# Fitting a helical minibinder to a rhodanese-like domain

A tryptophan lay at the centre of the binding site, its broad indole ring presented by a helix that also carried two arginines. The target was a rhodanese-like domain-containing protein from Streptomyces acidiscabies, and the binder was a 92-residue miniprotein. All structures and outcomes described here are a model's predictions, plausible but untested by experiment.

Target sequence: MPDATGGWRRGGEAPYATPVPPVVDADWVRAHPGPLVLADVRWFLDGRSGYDAYLAGHLPGAVWVDVDTVLSAPPDPAGGRHPVPEPGEFAWALGLLGIGDGTTVVAYDADGGAYAARLVWLLRSTGRDAALLDGGLVGRSGAIETGAV

Starting binder: MKEKTEEELREEYREIAIDLDRRFFDFLDEIMRSPENDREDLLEELDDFMDDLKEEYVESSDLPPETLEEELELFRFVMERYIKNNYPDAGR

Folding the sequences together gives this model.
């Protein structure tokens, strides 16, 4: 939240600066003191449904974030298959997902972060705390949840 | 010498993040169209691409270099992982 002193974020020197590094691991997430949302951003090149994969198993509490709609505007020749969404539409979608201004978002996908990174860039570009979860869903020893959150 | 406002710096940051995202998907589309690519060649191409991006953004932006470097490191991190996951070391 910006203030009248010219800074809008913690850290003091830059309005877009965040203390959250761009890539974090599970231990960082476990130790994070504030509100945190895990975002499942799975998208598959072979045409499988990311949402079906999410319903079949995801990190506990993770919300589904659809690359094709939340993170993209409709396809067009100038912007390609995944044009950047309008800022207002993106903000509205975040609200529907329960992602407030003070919420840290940690994103993962099935392909090393290739699709999750889009969410991280878009969030960080709006001054929000966001990071990619190193290791993602693969290799987790913790509980896996099924069904929509 | 006119200093940019907080709003102007935030907008510059957004423009760079959008540009990185676009370049990321363009690079990803190129990789997807050429399954015969060699992993090591792609990693070298990525290194060259990253050097060009860093030079371009750092030289043309009023944002702190460390902020830009964080976004570029995320780009490198995910692209390296994508290449390694999808292009096995078939050379040897």
């Amino acid at each position: 939240m910006p203030d009248a002193t010219g800074g809008w974020r913690r850290g003091g020197e830059a309005p877009y600066a965040t203390p959250v590094p761009p890539v974090v691991d599970a231990d960082w997430v476990r130790a994070h003191p504030g509100p945190l949302v895990l975002a499942d951003v799975r998208w598959f090149l072979d045409g499988r449904s990311g949402y079906d994969a999410y319903l079949a198993g995801h990190l506990p509490g993770a919300v589904w974030v659809d690359v094709d709609t939340v993170l993209s505007a409709p396809p067009d020749p100038a912007g390609g298959r995944h044009p950047v969404p309008e800022p207002g539409e993106f903000a509205w979608a975040l609200g529907l997902l329960g992602i407030g201004d003070g919420t840290t978002v940690v994103a993962y996908d099935a392909d090393g972060g290739a699709y999750a990174a889009r969410l991280v860039w878009l969030l960080r570009s709006t001054g929000r705390d966001a990071a990619l979860l190193d290791g993602g869903l693969v290799g987790r020893s913790g509980a896996i949840e099924t069904g929509a959150v | 010498m006119k200093e940019k406002t907080e709003e102007e710096l935030r907008e510059e940051y957004r423009e760079i993040a959008i540009d990185l995202d676009r370049r990321f998907f363009d690079f990803l589309d190129e990789i997807m169209r050429s399954p015969e690519n060699d992993r090591e060649d792609l990693l070298e191409e990525l290194d060259d691409f990253m050097d060009d991006l860093k030079e371009e953004y750092v030289e043309s932006s009023d944002l702190p270099p460390e902020t830009l470097e964080e976004e570029l490191e995320l780009f490198r991190f995910v692209m390296e992982r994508y290449i390694k996951n999808n292009y096995p070391d078939a050379g040897r």

The binder's first and third helices met around the tryptophan, target W121, with target R118 and R124 nearby. Each round applied several changes to the running best and was judged against it.

## Round 1: L74E and R81G

Binder L74, in helix 3, lay against target A117, V120, W121 and L132, while binder R81 formed a salt bridge with target D134. With both replaced, predicted binding was sharply reduced.

The model could not place the variant reliably. Burying a carboxylate among hydrophobic side chains was probably costly, and glycine both gave up the salt bridge and suited a helix poorly.

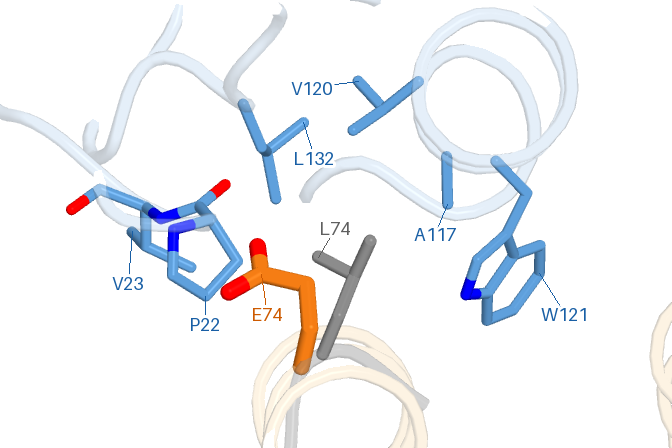
L74E, overlaid on the earlier pose near target V120, W121 and L132, with the old side chain gray, the new one orange and target residues blue. Here and below, any dashes link polar atoms that lie close in one sampled model; the text counts only contacts that most of the models share.

## Round 2: E6A, A17E and D21N

In helix 1, E6 touched target W8 and P15, A17 touched target W121, and D21 rested on that ring while pairing with target R118. The modelled interaction got weaker.

A6 made no lasting contact, and E17 stayed against W121. N21 kept a hydrogen bond to R118 but no salt bridge. Losing that charge pair, or placing a new charge beside the indole, may have contributed.

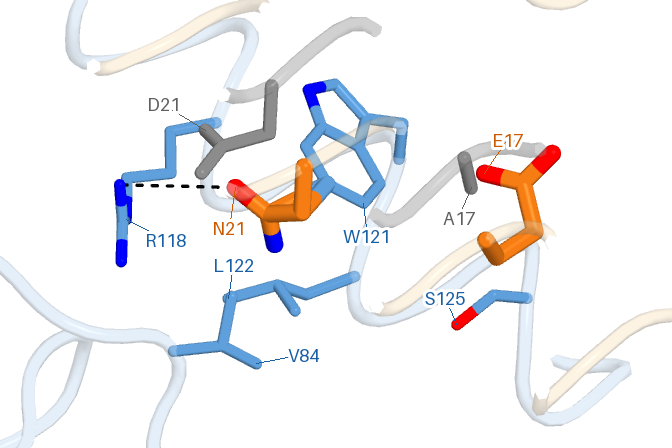
D21N and A17E near target R118 and W121.

## Round 3: L63F and F77L

Binder L63, in a loop, touched target Y16, and F77 in helix 3 spanned target V23, L132 and D134. Predicted binding was essentially unchanged, and the starting design remained the running best.

F63 left the target and L77 retained only V23, while binder M32 reached target W43 and binder Y82 reached target Y115. The lost contacts were perhaps dispensable, or offset by these gains.

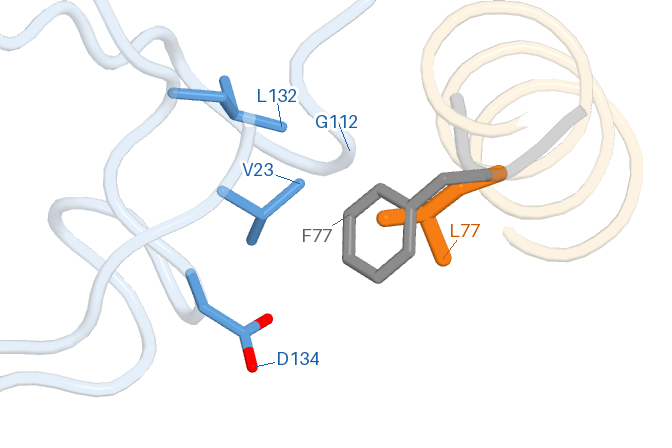
F77L beside target V23, L132 and D134.

## Round 4: E70D and E71R

Both helix 3 glutamates formed salt bridges with target R124. E70 also touched target P22, and E71 lay against target W121 and hydrogen-bonded to it. Computed binding fell steeply.

No dependable pose emerged. Aspartate shortened one acid's reach, while arginine put a positive charge near R124, a likely source of repulsion.

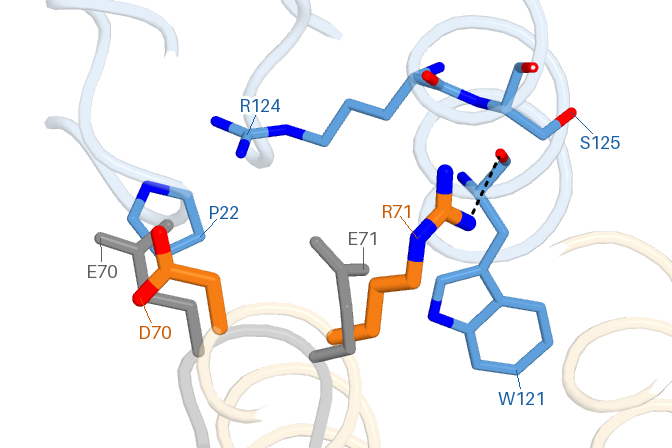
E71R and E70D near target W121 and R124.

## Round 5: F25E and N86R

F25 in helix 1 rested against target Y115, whereas N86 in helix 3 only grazed target D111. Predicted binding was weaker for this pair.

E25 had no stable partner, and R86 merely brushed target L45. Binder E71 also lost its packing against target W121. Trading an aromatic contact for a charged side chain was a plausible cause, though it was not tested alone.

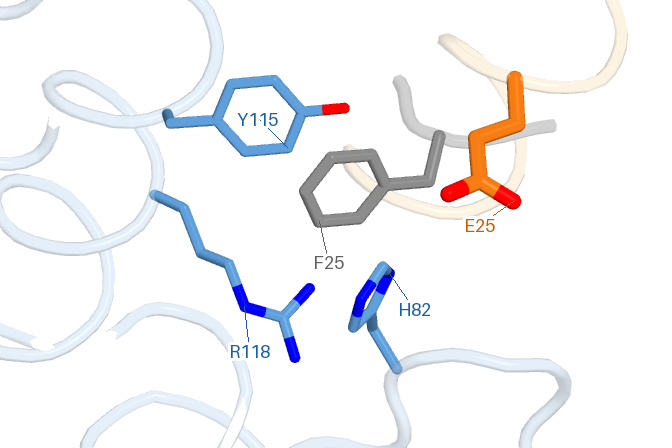
F25E beside target H82, Y115 and R118.

## Round 6: I18E, D21H and F75A

Binder I18 touched target V84, D21 paired with target R118, and F75 joined D21 against target W121. The three changes lowered computed binding.

E18 scarcely reached V84. H21 and A75 both still touched W121, but the salt bridge was gone. Thinner hydrophobic cover over the valine and the indole may have added to that loss.

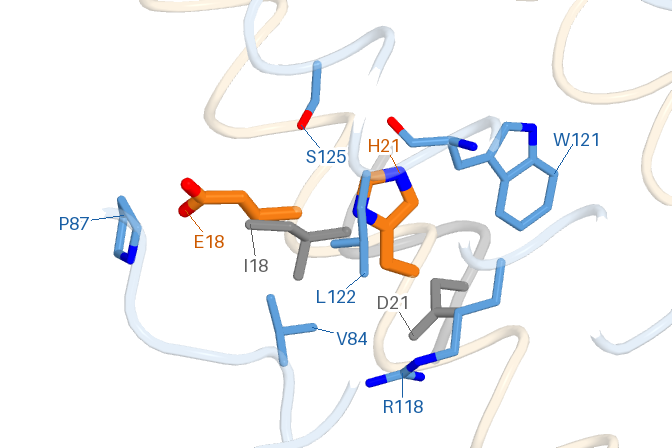
D21H and I18E near target V84, R118 and W121.

## Round 7: E6P, I18R and E70A

Binder E6 lay against target W8 and P15, I18 against target V84, and E70 against target P22, with a salt bridge to target R124. Together, the changes weakened the modelled interaction.

Neither P6 nor A70 held a contact. R18 still touched V84, although a charged side chain presumably suited valine less well than isoleucine had. The missing salt bridge offered another explanation.

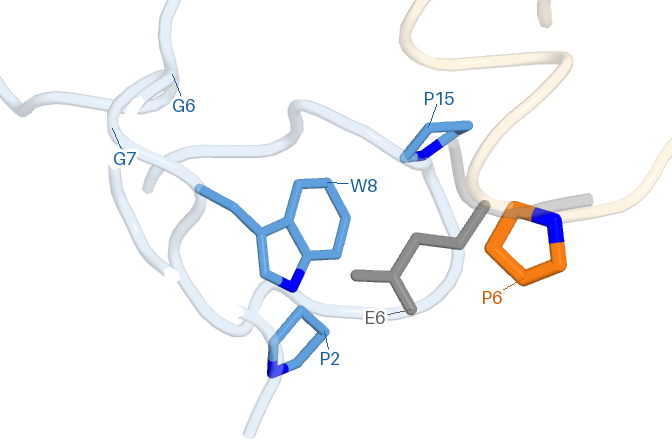
E6P near target W8 and P15.

## Round 8: F24I and F75I

These phenylalanines approached target W121 from helices 1 and 3, with F24 also touching target A114. Predicted binding was reduced.

Both isoleucines still met W121, but I24 missed A114, and binder F25 lost target Y115. New contacts, including a hydrogen bond from binder Y82 to Y115, did not compensate. Flat rings probably fitted around the indole better than smaller, branched side chains.

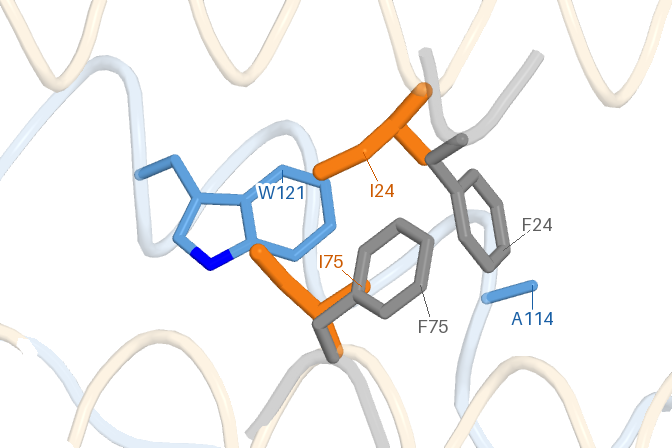
F24I and F75I beside target A114 and W121.

## Round 9: E6Y, L9T and D21Y

Along helix 1, E6 touched target W8 and P15, L9 touched target Y16, and D21 met target R118 and W121. Computed binding went down.

Y6 only skimmed the target, and T9 made no steady contact. Y21 touched both its predecessor's partners, with a hydrogen bond in place of the salt bridge. The pose shifted and binder L74 lost target A117, possibly because tyrosine needed more room at position 21.

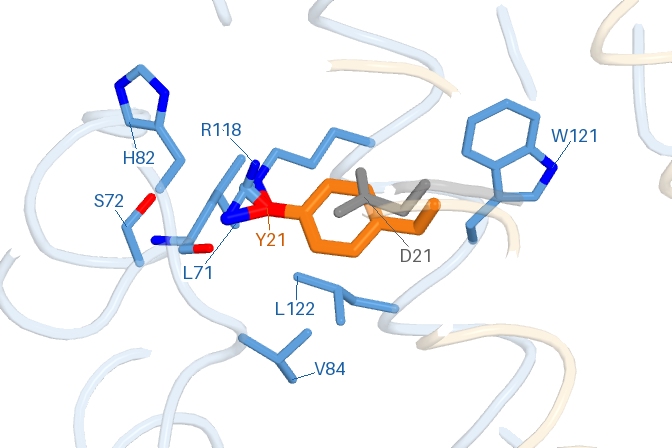
D21Y near target R118, W121 and L122.

## Round 10: E6P and Y13E

Binder E6 contacted target W8 and P15, while Y13, further along helix 1, lay against target Y16, R124 and S125. Predicted binding was greatly improved, and this variant became the running best.

P6 held no contact, E13 touched target W8 and S125, and binder L9 and L63 let go of Y16. These contacts did not readily explain the gain. E6P had also appeared in the weaker variant of round 7, which hinted at Y13E without isolating it. An acid may have suited the neighbourhood of R124, though no new salt bridge appeared.

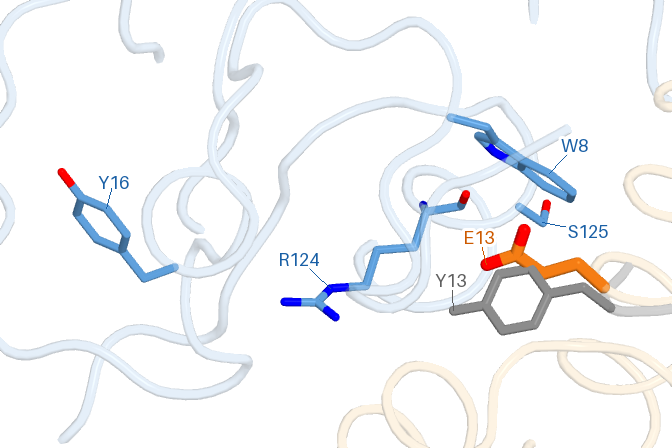
Y13E among target W8, Y16, R124 and S125.

## Round 11: E73W, L74Q and R81Y

In helix 3, E73 touched target P22, L74 occupied the hydrophobic patch beside target W121, and binder R81 paired with target D134. The modelled interaction became far weaker.

The variant had no trustworthy pose. As in round 1, a polar side chain replaced L74 and the arginine was removed, so either loss could have been responsible, as could the added tryptophan.

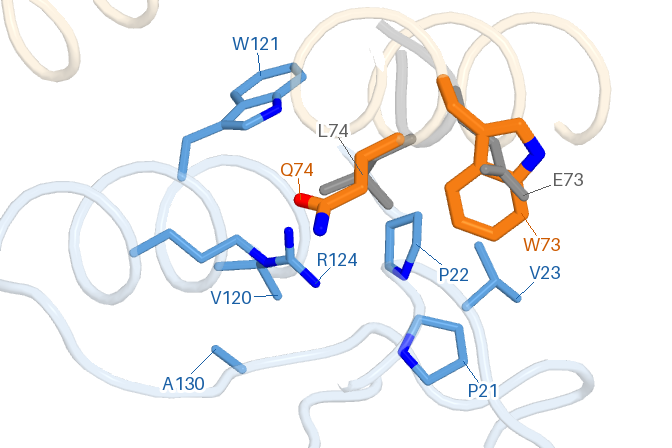
L74Q and E73W, overlaid on the earlier pose near target P22, V120 and W121.

## Round 12: E13W, E70Y and E73W

Binder E13 touched target W8 and S125. E70 and E73 both met target P22, and E70 also paired with target R124. Exchanging these acids for aromatics sent computed binding down sharply.

The rings all found partners: W13 met target Y16 and R124, Y70 met target W8, P22 and R124, and W73 met target M1, P22 and V23. However, the pose moved, and binder E71 lost a backbone hydrogen bond with target W121. The extra packing apparently could not repay the displacement and the lost charge.

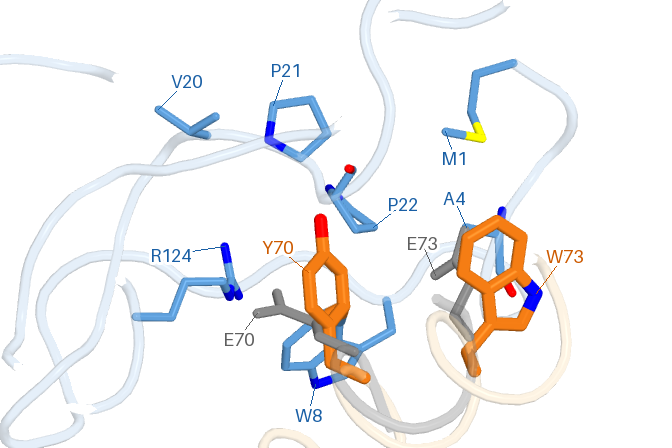
E70Y and E73W near target W8, P22 and R124.

## Round 13: L63F, T67Q and E73L

Binder L63 now touched target W8, T67 in helix 3 had no regular partner, and E73 touched target P22. Predicted binding was much weaker.

Q67 reached target R124, but F63 and L73 were out of contact. The binder shifted, taking its F24 and F25 off target A114. L63F had been part of a neutral pair in round 3, so suspicion fell more on the other changes, although the background had differed.

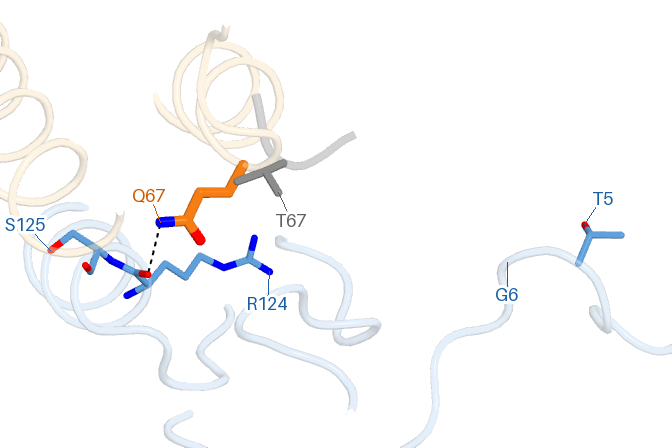
T67Q near target R124 and S125.

## Round 14: R10M, E13A and N85Q

Binder R10 touched target T126, E13 touched target W8 and S125, and N85 in helix 3 brushed target D111. The modelled interaction got weaker.

M10 added W8 to its contacts, A13 kept only S125, and Q85 remained marginal. The contacts offered little explanation, but the result was consistent with a preference for glutamate at position 13.

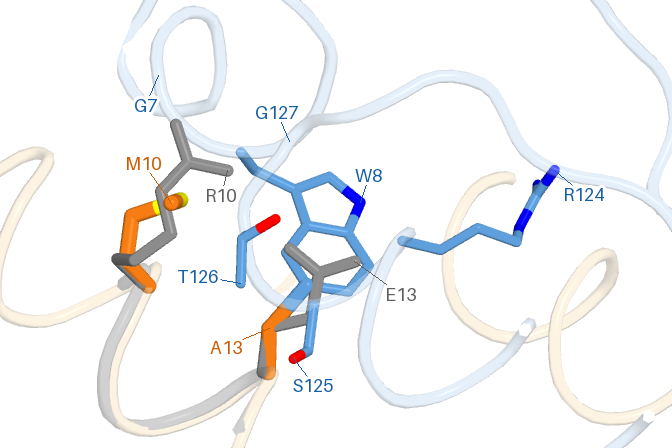
R10M and E13A near target W8, S125 and T126.

## Round 15: D21A, K54F and P64E

Binder D21 still touched target W121 and formed its salt bridge with target R118. Neither K54 in helix 2 nor P64 in the loop had a steady target contact. Predicted binding was stronger, and all three changes passed into the running best.

F54 and E64 remained off the interface. In a shifted pose, A21 touched target L122 and made a backbone hydrogen bond with R118, while binder A17 and I18 gained target S125. Asparagine, histidine and tyrosine at position 21 had all accompanied weaker predictions. Alanine's small size may have let the helix settle closer and outweighed the lost salt bridge, though the other changes could have helped indirectly.

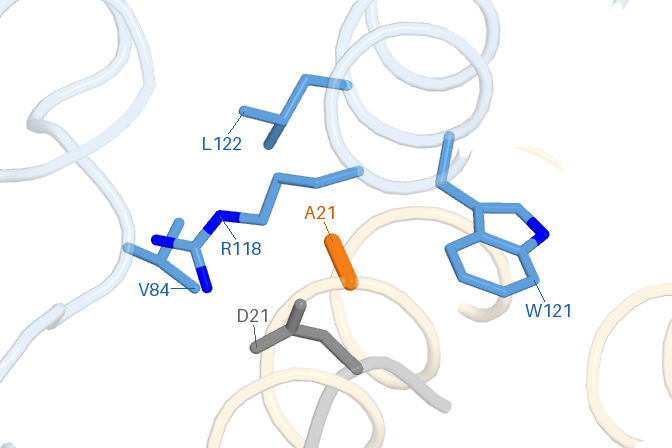
D21A beside target R118, W121 and L122.

## Round 16: E66P, E71R and R81E

In helix 3, E66 had no steady contact and E71 only grazed target W121 and R124. Binder R81 paired with target D134 and hydrogen-bonded to the backbone of target G112. Computed binding dropped a long way.

The model found no convincing arrangement. Both charge reversals probably set like against like, R71 near R124 and E81 near D134, and proline may have disturbed the helix.

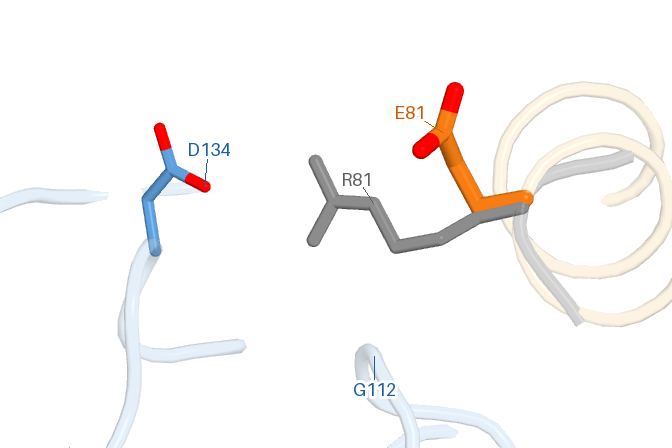
R81E, overlaid on the earlier pose beside target G112 and D134.

## Round 17: R14E, A17L and N86H

Binder R14 touched target S125, A17 lay against target W121, R124 and S125, and N86 hydrogen-bonded to target D111. Predicted binding was improved, making this variant the running best.

E14 and L17 kept the same partners, H86 added packing to its hydrogen bond with D111, and binder A21 gained W121. Leucine probably covered the indole more fully than alanine, without the charge tried in round 2. R14E may also have eased repulsion near R124, but the contributions were not separated.

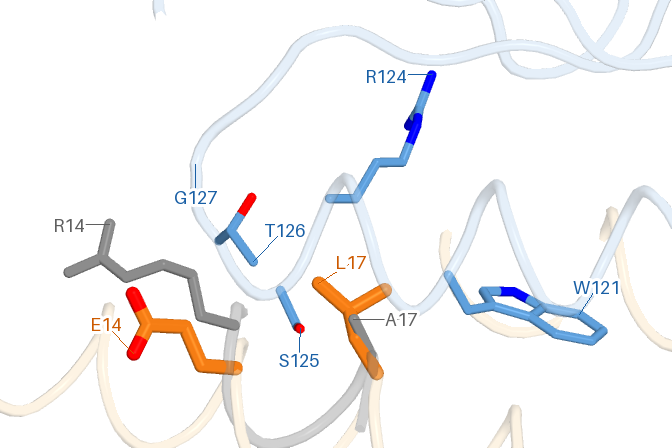
A17L and R14E near target W121, R124 and S125.

## Round 18: E71K, L74Q and F75L

Binder E71 barely reached target W121, F75 rested against it, and L74 contacted it along with target P22, V120 and L132. These changes greatly reduced predicted binding.

No reliable pose was obtained. Binder R81 was intact this time, which strengthened the case that polarity at position 74 was harmful. Still, the positive charge at 71 and the missing ring at 75 were also plausible causes.

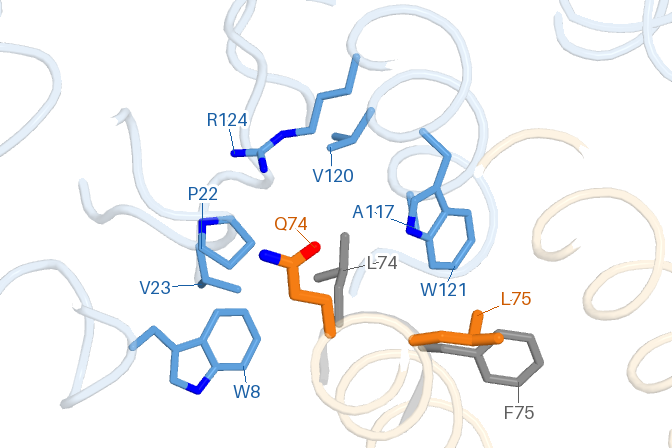
L74Q and F75L, overlaid on the earlier pose near target V120 and W121.

## What the target asked of a binder

The best design overall came from round 17 and carried E6P, Y13E, R14E, A17L, D21A, K54F, P64E and N86H. Its interface was modelled with confidence, and its predicted binding was far stronger than that of the starting design.

Final binder: MKEKTPEELREEEEEILIDLARRFFDFLDEIMRSPENDREDLLEELDDFMDDLFEEYVESSDLEPETLEEELELFRFVMERYIKNHYPDAGR

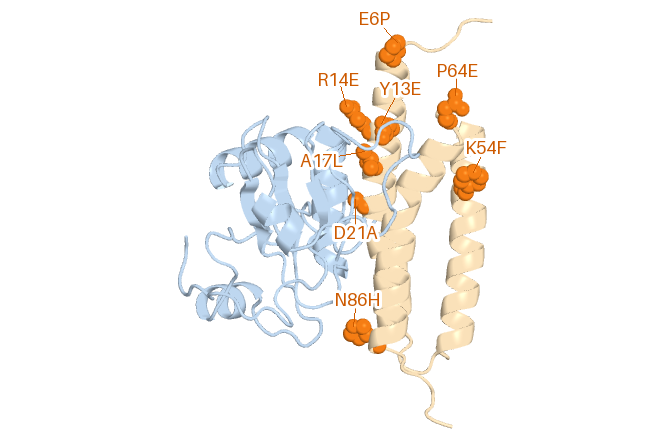
The final complex, with the target pale blue, the binder pale orange and side chains that differ from the start as orange spheres.

Because changes always came in groups, the preferences at single positions remained inferences. The predictions favored a hydrophobic collar around target W121, formed by binder L17, L20, F24, L74 and F75, with a small alanine at 21. Binder L74 also covered target V120 and L132. Beside this core, the favored designs kept binder I18 against target V84 and binder F25 against target Y115.

At the rim, the predictions favored arginine at binder position 81 facing target D134, histidine at 86 meeting target D111, and acids at 13, 14, 70 and 71, on the side toward target R124. They disfavored variants with a polar residue at 74, a positive charge at 71, no arginine at 81, or smaller side chains in place of the rings at 24 and 75. Bulky aromatics in place of the rim acids fared poorly too, even when they found new target residues to touch.